# Fitting a minibinder to a bacterial PIN domain

The binder covers a surface of helices, strands and loops on a bacterial PIN domain-containing protein. Leucines, aromatic rings and a proline lie there among serines and charged side chains. The 90-residue minibinder meets them mainly with its third and fourth helices.

Target sequence: MTFLLDTNLLLWSVFERMRVPPAAVELLLDPSNDFVFSVASIWEVAIKSAKHPQTFFADAAKLRSSLLSLGYLELLIASEHAIASAGLPFHHRDPFDRLLVAQAIVEDLRLLTVDGGLTAYSSLIAAV

Starting binder: SMMEKYAAKLAEVSEDDPKFYENLVKLTEEAAKELGLNNAKAKRIIQVVKDRMKDLKDGGGGEAAKETAKLIFLKAVASLVRLKEKLDAQ

Backbone model:
């Protein structure tokens, strides 16, 4: 199966293993699965690291290079994704999470997330 | 399976060995060799393992760093297996 990962799962899988839920570890280690990361997640990390350089633990460039080397596919942000995110009900306010949900719906991808609140948007959203 | 084999090999690596991180790099190289993988993509997988192990070792080590190293190693093995499957399907 092909999974789009939320920003936290991407970060934790590379930098903080102990925060990765066991169900997510099982999926990550199954060689039959493919994984996708969005430019939206890279951008979120870049913003957070720039605002909190002494407290935020991750480098966006290192994250992206690690994911690509491990065979993850990079999903660009298209206008269709941005437009779809504006049409989402306001179950959740985080613009990065809303964009990830919109990308999952538009691209027909399973979004794997630690935020159970996102499951209200679509059956494509799997909480771990 | 390759995942079961390399999980068992990982369990045999002593966390107290001063070469713990280097041993995980060696196991990653072993997995690539066993799969017959010698291409640029396999070399990049091995290189990311080397880089991450160096970061974890330089960051002081400890139990959390060793658990992160184990996940990175197993994910790298899974990525090598997936790469082999895709090459065989071409």
């Amino acid at each position: 199966m092909t999974f789009l990962l939320d920003t936290n799962l991407l970060l934790w899988s590379v930098f903080e293993r102990m925060r990765v839920p066991p169900a997510a570890v099982e999926l990550l280690l199954d060689p039959s699965n493919d994984f996708v990361f969005s430019v939206a997640s890279i951008w979120e990390v870049a913003i957070k690291s720039a605002k909190h350089p002494q407290t935020f633990f991750a480098d966006a460039a290192k994250l992206r290079s690690s994911l690509l080397s491990l065979g993850y596919l990079e999903l660009l942000i298209a206008s269709e994704h941005a437009i779809a995110s504006a049409g989402l009900p306001f179950h959740h306010r985080d613009p990065f999470d809303r964009l990830l949900v919109a990308q999952a719906i538009v691209e027909d991808l399973r979004l794997l997330t630690v935020d159970g609140g996102l499951t209200a948007y679509s059956s494509l959203i799997a909480a771990v | 399976s390759m995942m079961e084999k390399y999980a068992a090999k990982l369990a045999e690596v002593s966390e107290d060995d001063p070469k713990f991180y280097e041993n995980l790099v060696k196991l990653t190289e072993e997995a690539a060799k066993e799969l017959g993988l010698n291409n640029a993509k396999a070399k990049r997988i091995i290189q990311v393992v080397k880089d991450r192990m160096k970061d974890l070792k330089d960051g002081g080590g400890g139990e959390a760093a060793k658990e992160t190293a184990k996940l990175i190693f197993l994910k790298a093995v899974a990525s090598l297996v997936r790469l082999k499957e895709k090459l065989d399907a071409q």

All structures and outcomes here are computed predictions, with no binding measured. Each trial makes substitutions in the parent, the best binder so far.

## Trial 1: Lys75→Leu

Binder Lys75, on helix 4, hydrogen-bonds to the backbone of target Leu28 and rests against Phe35 and Tyr72. When leucine replaces it, predicted binding holds steady, and the parent stays. Leu75 contacts target Leu28 and Leu29, while binder Ser79 and Arg82 gain contacts, perhaps offsetting the lost bond.

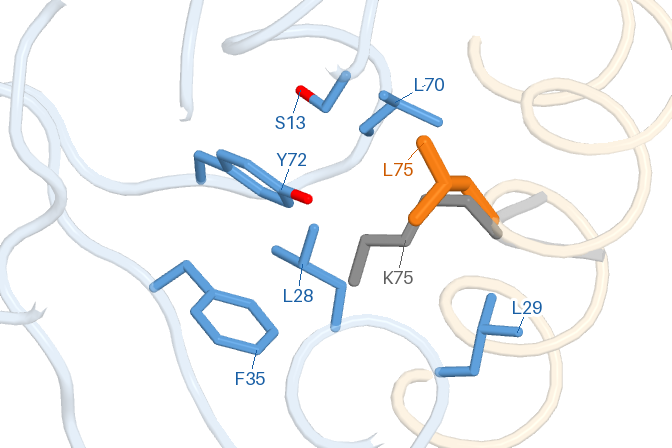
Lys75→Leu near target Leu28, Leu29, Phe35 and Tyr72, with the old side chain gray, the new one orange and target residues blue. Throughout, dashed lines are the polar contacts of just the one model drawn; only those that persist from model to model count as bonds in the text.

## Trial 2: Arg44→Lys

On helix 3, binder Arg44 only grazes target Ser69. Think of Arg44→Lys as a predicted upgrade to binding, which is carried forward. Lysine makes the same marginal contact, so the interface does not explain the gain.

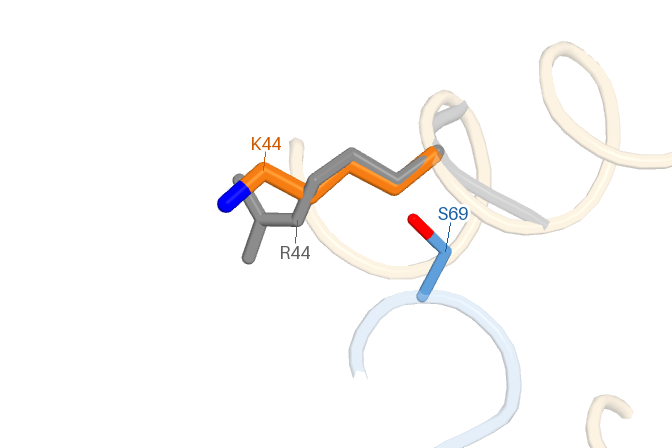
Arg44→Lys beside target Ser69.

## Trial 3: Ser79→Ala

Binder Ser79, on helix 4, hydrogen-bonds to the backbone of target Leu70. Alanine is modeled here, and it appears to impair binding, so serine stays. Ala79 still touches Leu70 but has no hydroxyl, suggesting that the hydrogen bond matters.

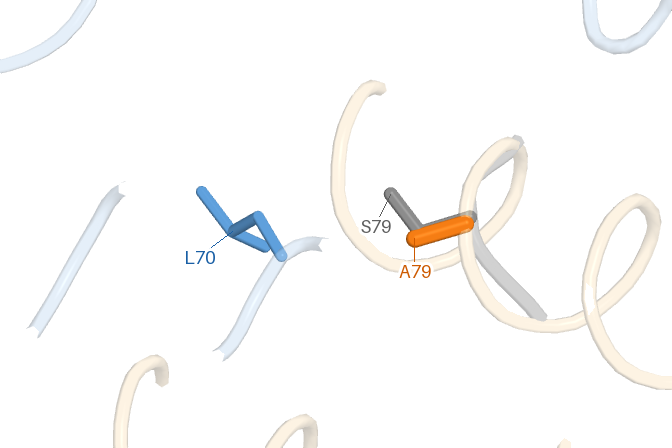
Ser79→Ala beside target Leu70.

## Trial 4: Lys44→His and Lys86→Ile

Binder Lys44 brushes target Ser69, while Lys86, on helix 4, forms a salt bridge with target Asp34. With both replaced, predicted engagement wanes sharply, and the pair is dropped. The variant cannot be placed reliably on the target. Losing the salt bridge may contribute, but neither substitution is tested alone.

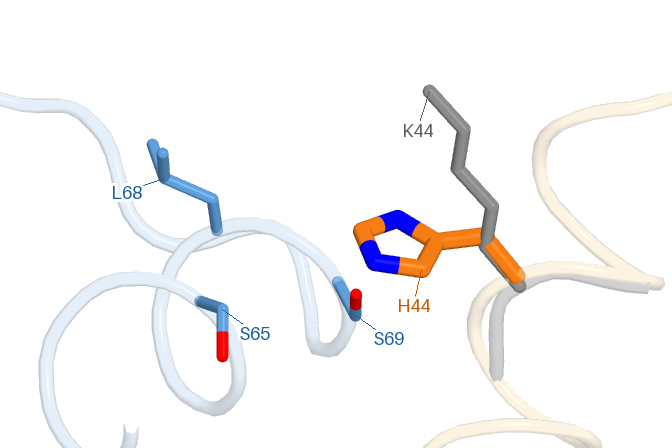
Lys44→His near target Ser65, Leu68 and Ser69, with the variant laid onto the parent's pose.

## Trial 5: Leu71→Phe

Binder Leu71, on helix 4, lies against target Ser13, Arg17 and Leu29. When phenylalanine is introduced, predicted binding improves, making this the new parent. The ring keeps those partners and also reaches target Val25 and Leu28, probably filling a hydrophobic patch more completely. Binder Lys44, Ile72 and Lys75 also gain contacts, while Thr68 loses touch with target Phe15.

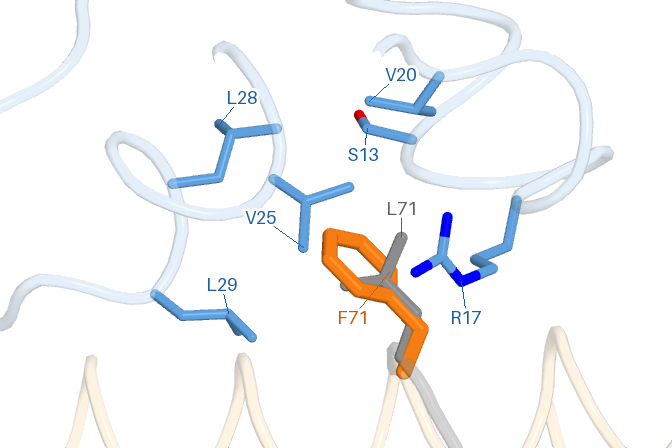
Leu71→Phe among target Ser13, Arg17, Val25, Leu28 and Leu29.

## Trial 6: Val48→Phe and Lys75→Leu

Binder Val48, on helix 3, covers target Ser66, Ser69 and Leu70. Lys75 bonds to the target's Leu28 backbone and touches Phe35, Leu70 and Tyr72. The pair amounts to a computed upgrade to binding, and both are kept.

Phe48 offers a larger surface to valine's partners, and Leu75 meets target Ser13, Leu28, Leu29 and Leu70. Binder Ser79 and Arg82 gain contacts as Lys44 and Ala78 lose some. Since Lys75→Leu was neutral earlier, Phe48 may be responsible, but the parent has changed and the credit remains uncertain.

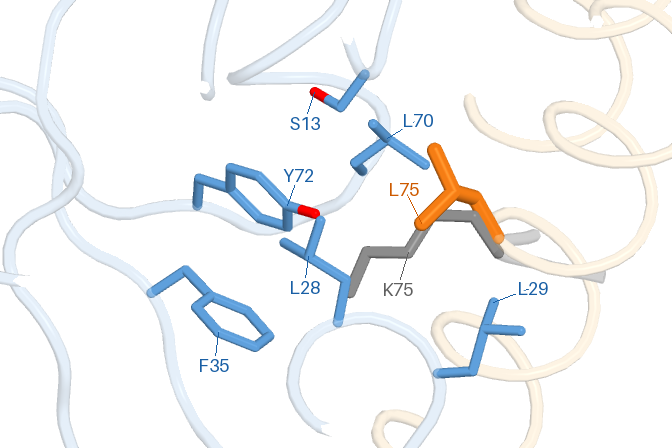
Lys75→Leu among target Ser13, Leu28, Leu29 and Leu70.

## Trial 7: Glu67→Asn

Binder Glu67, on helix 4, leans on target Met18. As modeled, asparagine appears to leave binding unaffected, and it is not adopted. The shorter side chain only skims target Arg17, so the Met18 contact probably contributes little.

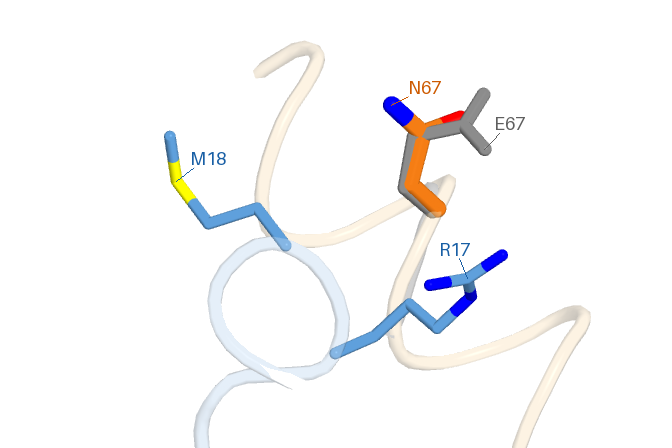
Glu67→Asn near target Arg17 and Met18.

## Trial 8: Arg82→Ala

Binder Arg82, on helix 4, hydrogen-bonds to the backbone of target Asn33. Predicted engagement by the alanine variant persists unchanged, and the parent stands. Ala82 touches target Pro31, and binder Leu75 parts from target Ser13. The arginine's bond seems dispensable, or else the new contact compensates.

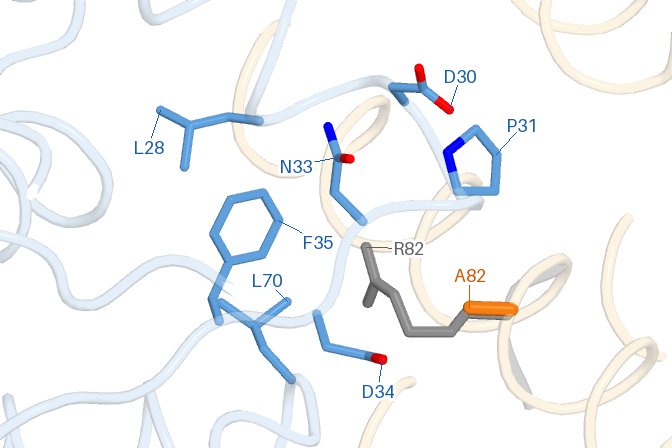
Arg82→Ala near target Pro31, Asn33 and Asp34.

## Trial 9: Thr68→Ile and Leu75→Lys

Binder Thr68, on helix 4, touches target Arg17 and bonds to its backbone, while Leu75 contacts target Ser13, Leu28, Leu29 and Leu70. When both substitutions enter the parent, computed binding holds steady, and neither is kept.

Ile68 only brushes target Val14 through Arg17. Lys75 recovers its bond to target Leu28, while binder Arg52 and Arg82 lose contacts. Both positions seem tolerant, although opposing effects could cancel.

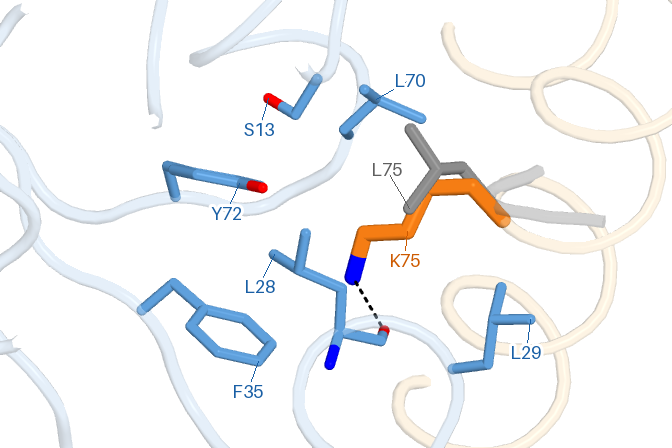
Leu75→Lys near target Leu28, Leu29, Leu70 and Tyr72.

## Trial 10: Phe71→Gln

Binder Phe71 spans target Ser13, Arg17, Val25, Leu28 and Leu29. Think of glutamine here as a large downgrade to predicted binding, so phenylalanine stays. Gln71 retains only Arg17, against which binder Thr68 no longer packs. A polar amide is presumably a poor match for the target's valine and leucines.

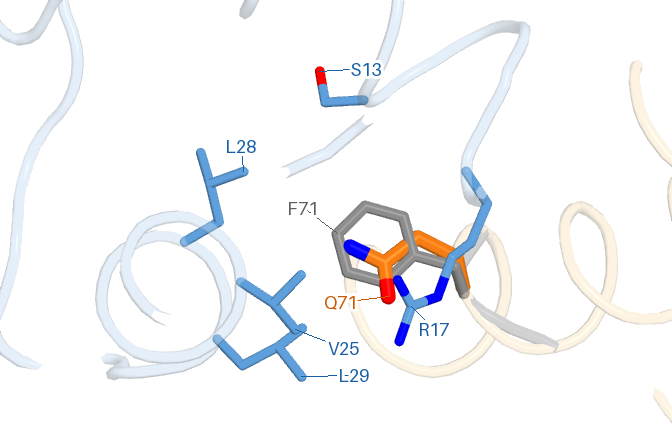
Phe71→Gln among target Ser13, Arg17, Val25, Leu28 and Leu29.

## Trial 11: Asp55→Lys

Binder Asp55, on helix 3, forms a salt bridge with target Lys62. The modeled charge reversal appears to impair binding severely and is rejected. Lys55 instead bonds to the backbone of target Pro31, elsewhere on the site. Repulsion from Lys62 plausibly drives the binder into a different pose.

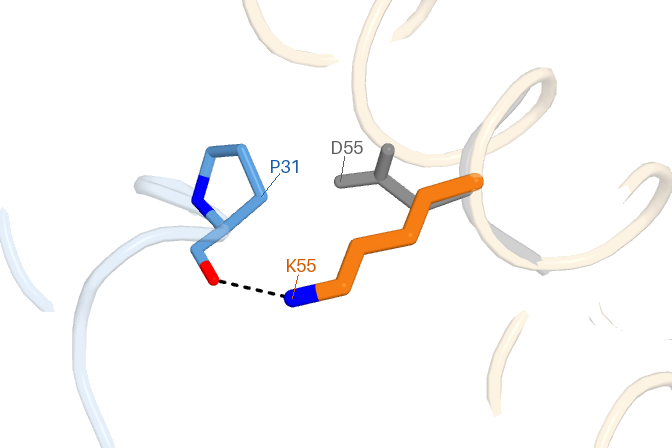
Asp55→Lys near target Pro31, with the parent laid onto the variant's pose.

## Trial 12: Asp55→Asn

The same aspartate, paired with target Lys62, now becomes a neutral amide. Computed engagement is essentially unchanged, and Asp55 is retained. Asn55 makes no consistent target contact, which suggests that the harm from lysine comes from its positive charge or length more than from the lost salt bridge.

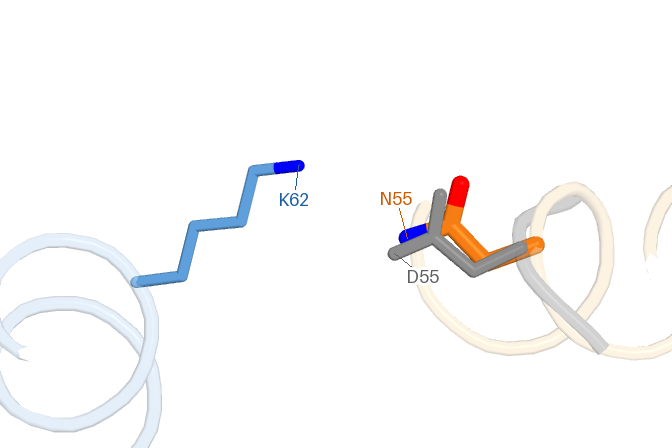
Asp55→Asn beside target Lys62.

## Trial 13: Val81→Ala

Binder Val81, on helix 4, sits against target Pro31. When it is trimmed to alanine, predicted binding stays level, and the parent is kept. Ala81 still reaches the proline, so a methyl group seems sufficient.

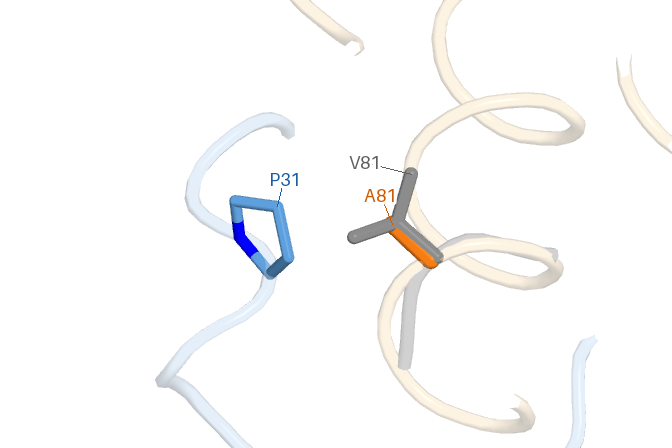
Val81→Ala beside target Pro31.

## Trial 14: Met3→Phe

Binder Met3 reaches target Pro31 from helix 1. Met3→Phe counts as a neutral substitution for predicted binding and is not carried forward. The ring adds contact with target Leu29, perhaps to little effect because helix 4 already covers that residue.

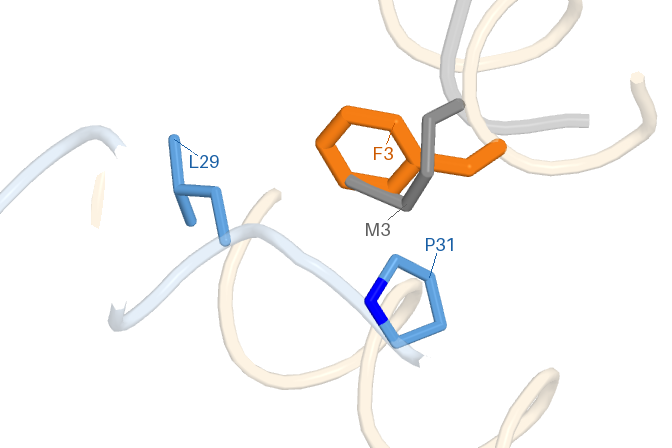
Met3→Phe near target Leu29 and Pro31.

## Trial 15: Glu67→Asp

Binder Glu67, which touches target Met18, is shortened with its charge preserved. In the model, binding appears unaffected, and glutamate stays. Like asparagine, Asp67 merely grazes target Arg17, implying that neither length nor charge matters much here.

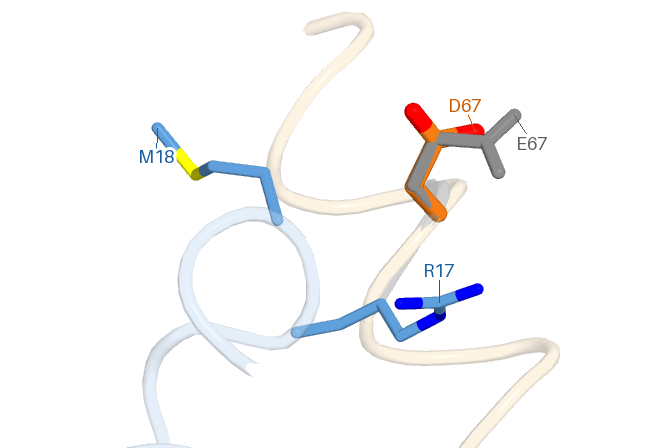
Glu67→Asp near target Arg17 and Met18.

## Trial 16: Thr68→Ser

Binder Thr68, bonded to the backbone of target Arg17, gives up a methyl group. Predicted engagement persists at about the same level, leaving the parent in place. Ser68 scarcely reaches Arg17, binder Lys44 gains target Ser69, and Phe71 loses target Leu28. As with isoleucine, the backbone bond looks expendable.

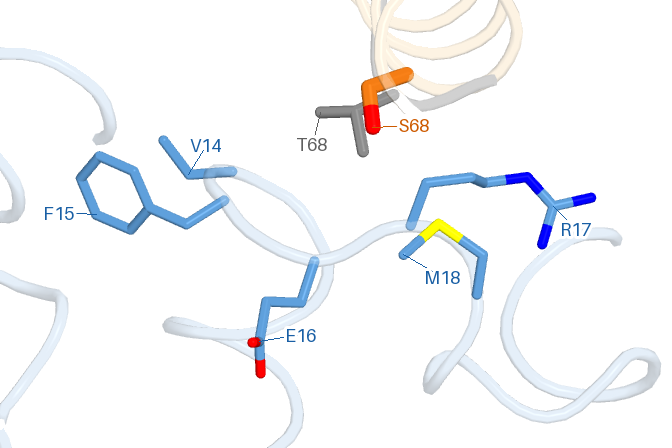
Thr68→Ser alongside target Val14 through Met18.

## What the target wants from a binder

The best design comes from trial 6 and carries Arg44→Lys, Val48→Phe, Leu71→Phe and Lys75→Leu. It is predicted to bind far better than the start, with a confidently modeled interface.

Final binder: SMMEKYAAKLAEVSEDDPKFYENLVKLTEEAAKELGLNNAKAKKIIQFVKDRMKDLKDGGGGEAAKETAKFIFLLAVASLVRLKEKLDAQ

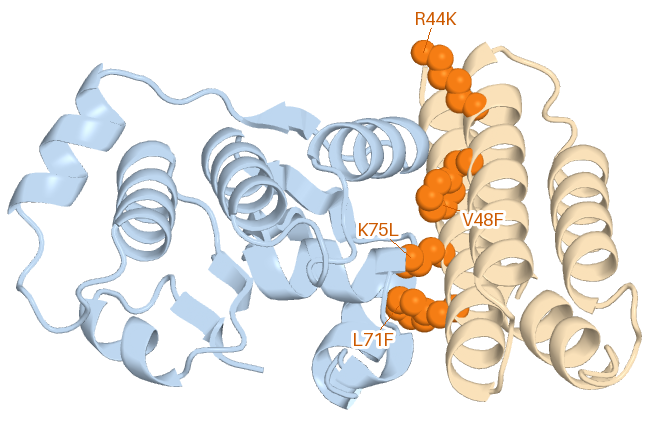
The final complex, with the target pale blue, the binder pale orange and side chains that differ from the start as orange spheres.

The predictions favor a hydrophobic center, most clearly an aromatic ring at binder position 71 against target Val25, Leu28 and Leu29. They also favor Phe48 over target Ser66, Ser69 and Leu70, introduced together with Leu75, although lysine seems acceptable at 75. Around this center they prefer serine to alanine at 79, where a hydroxyl can bond to the target backbone, and lysine to arginine at 44, for no evident structural reason.

Binder positions 3, 67, 68, 81 and 82 tolerate the substitutions tried, while the contacts made by Arg52, Ile72, Leu74 and Ala78 remain untested. Position 55 accepts aspartate or asparagine. The predictions argue most strongly against lysine there, opposite target Lys62, against a polar amide at 71, and against combining His44 with Ile86.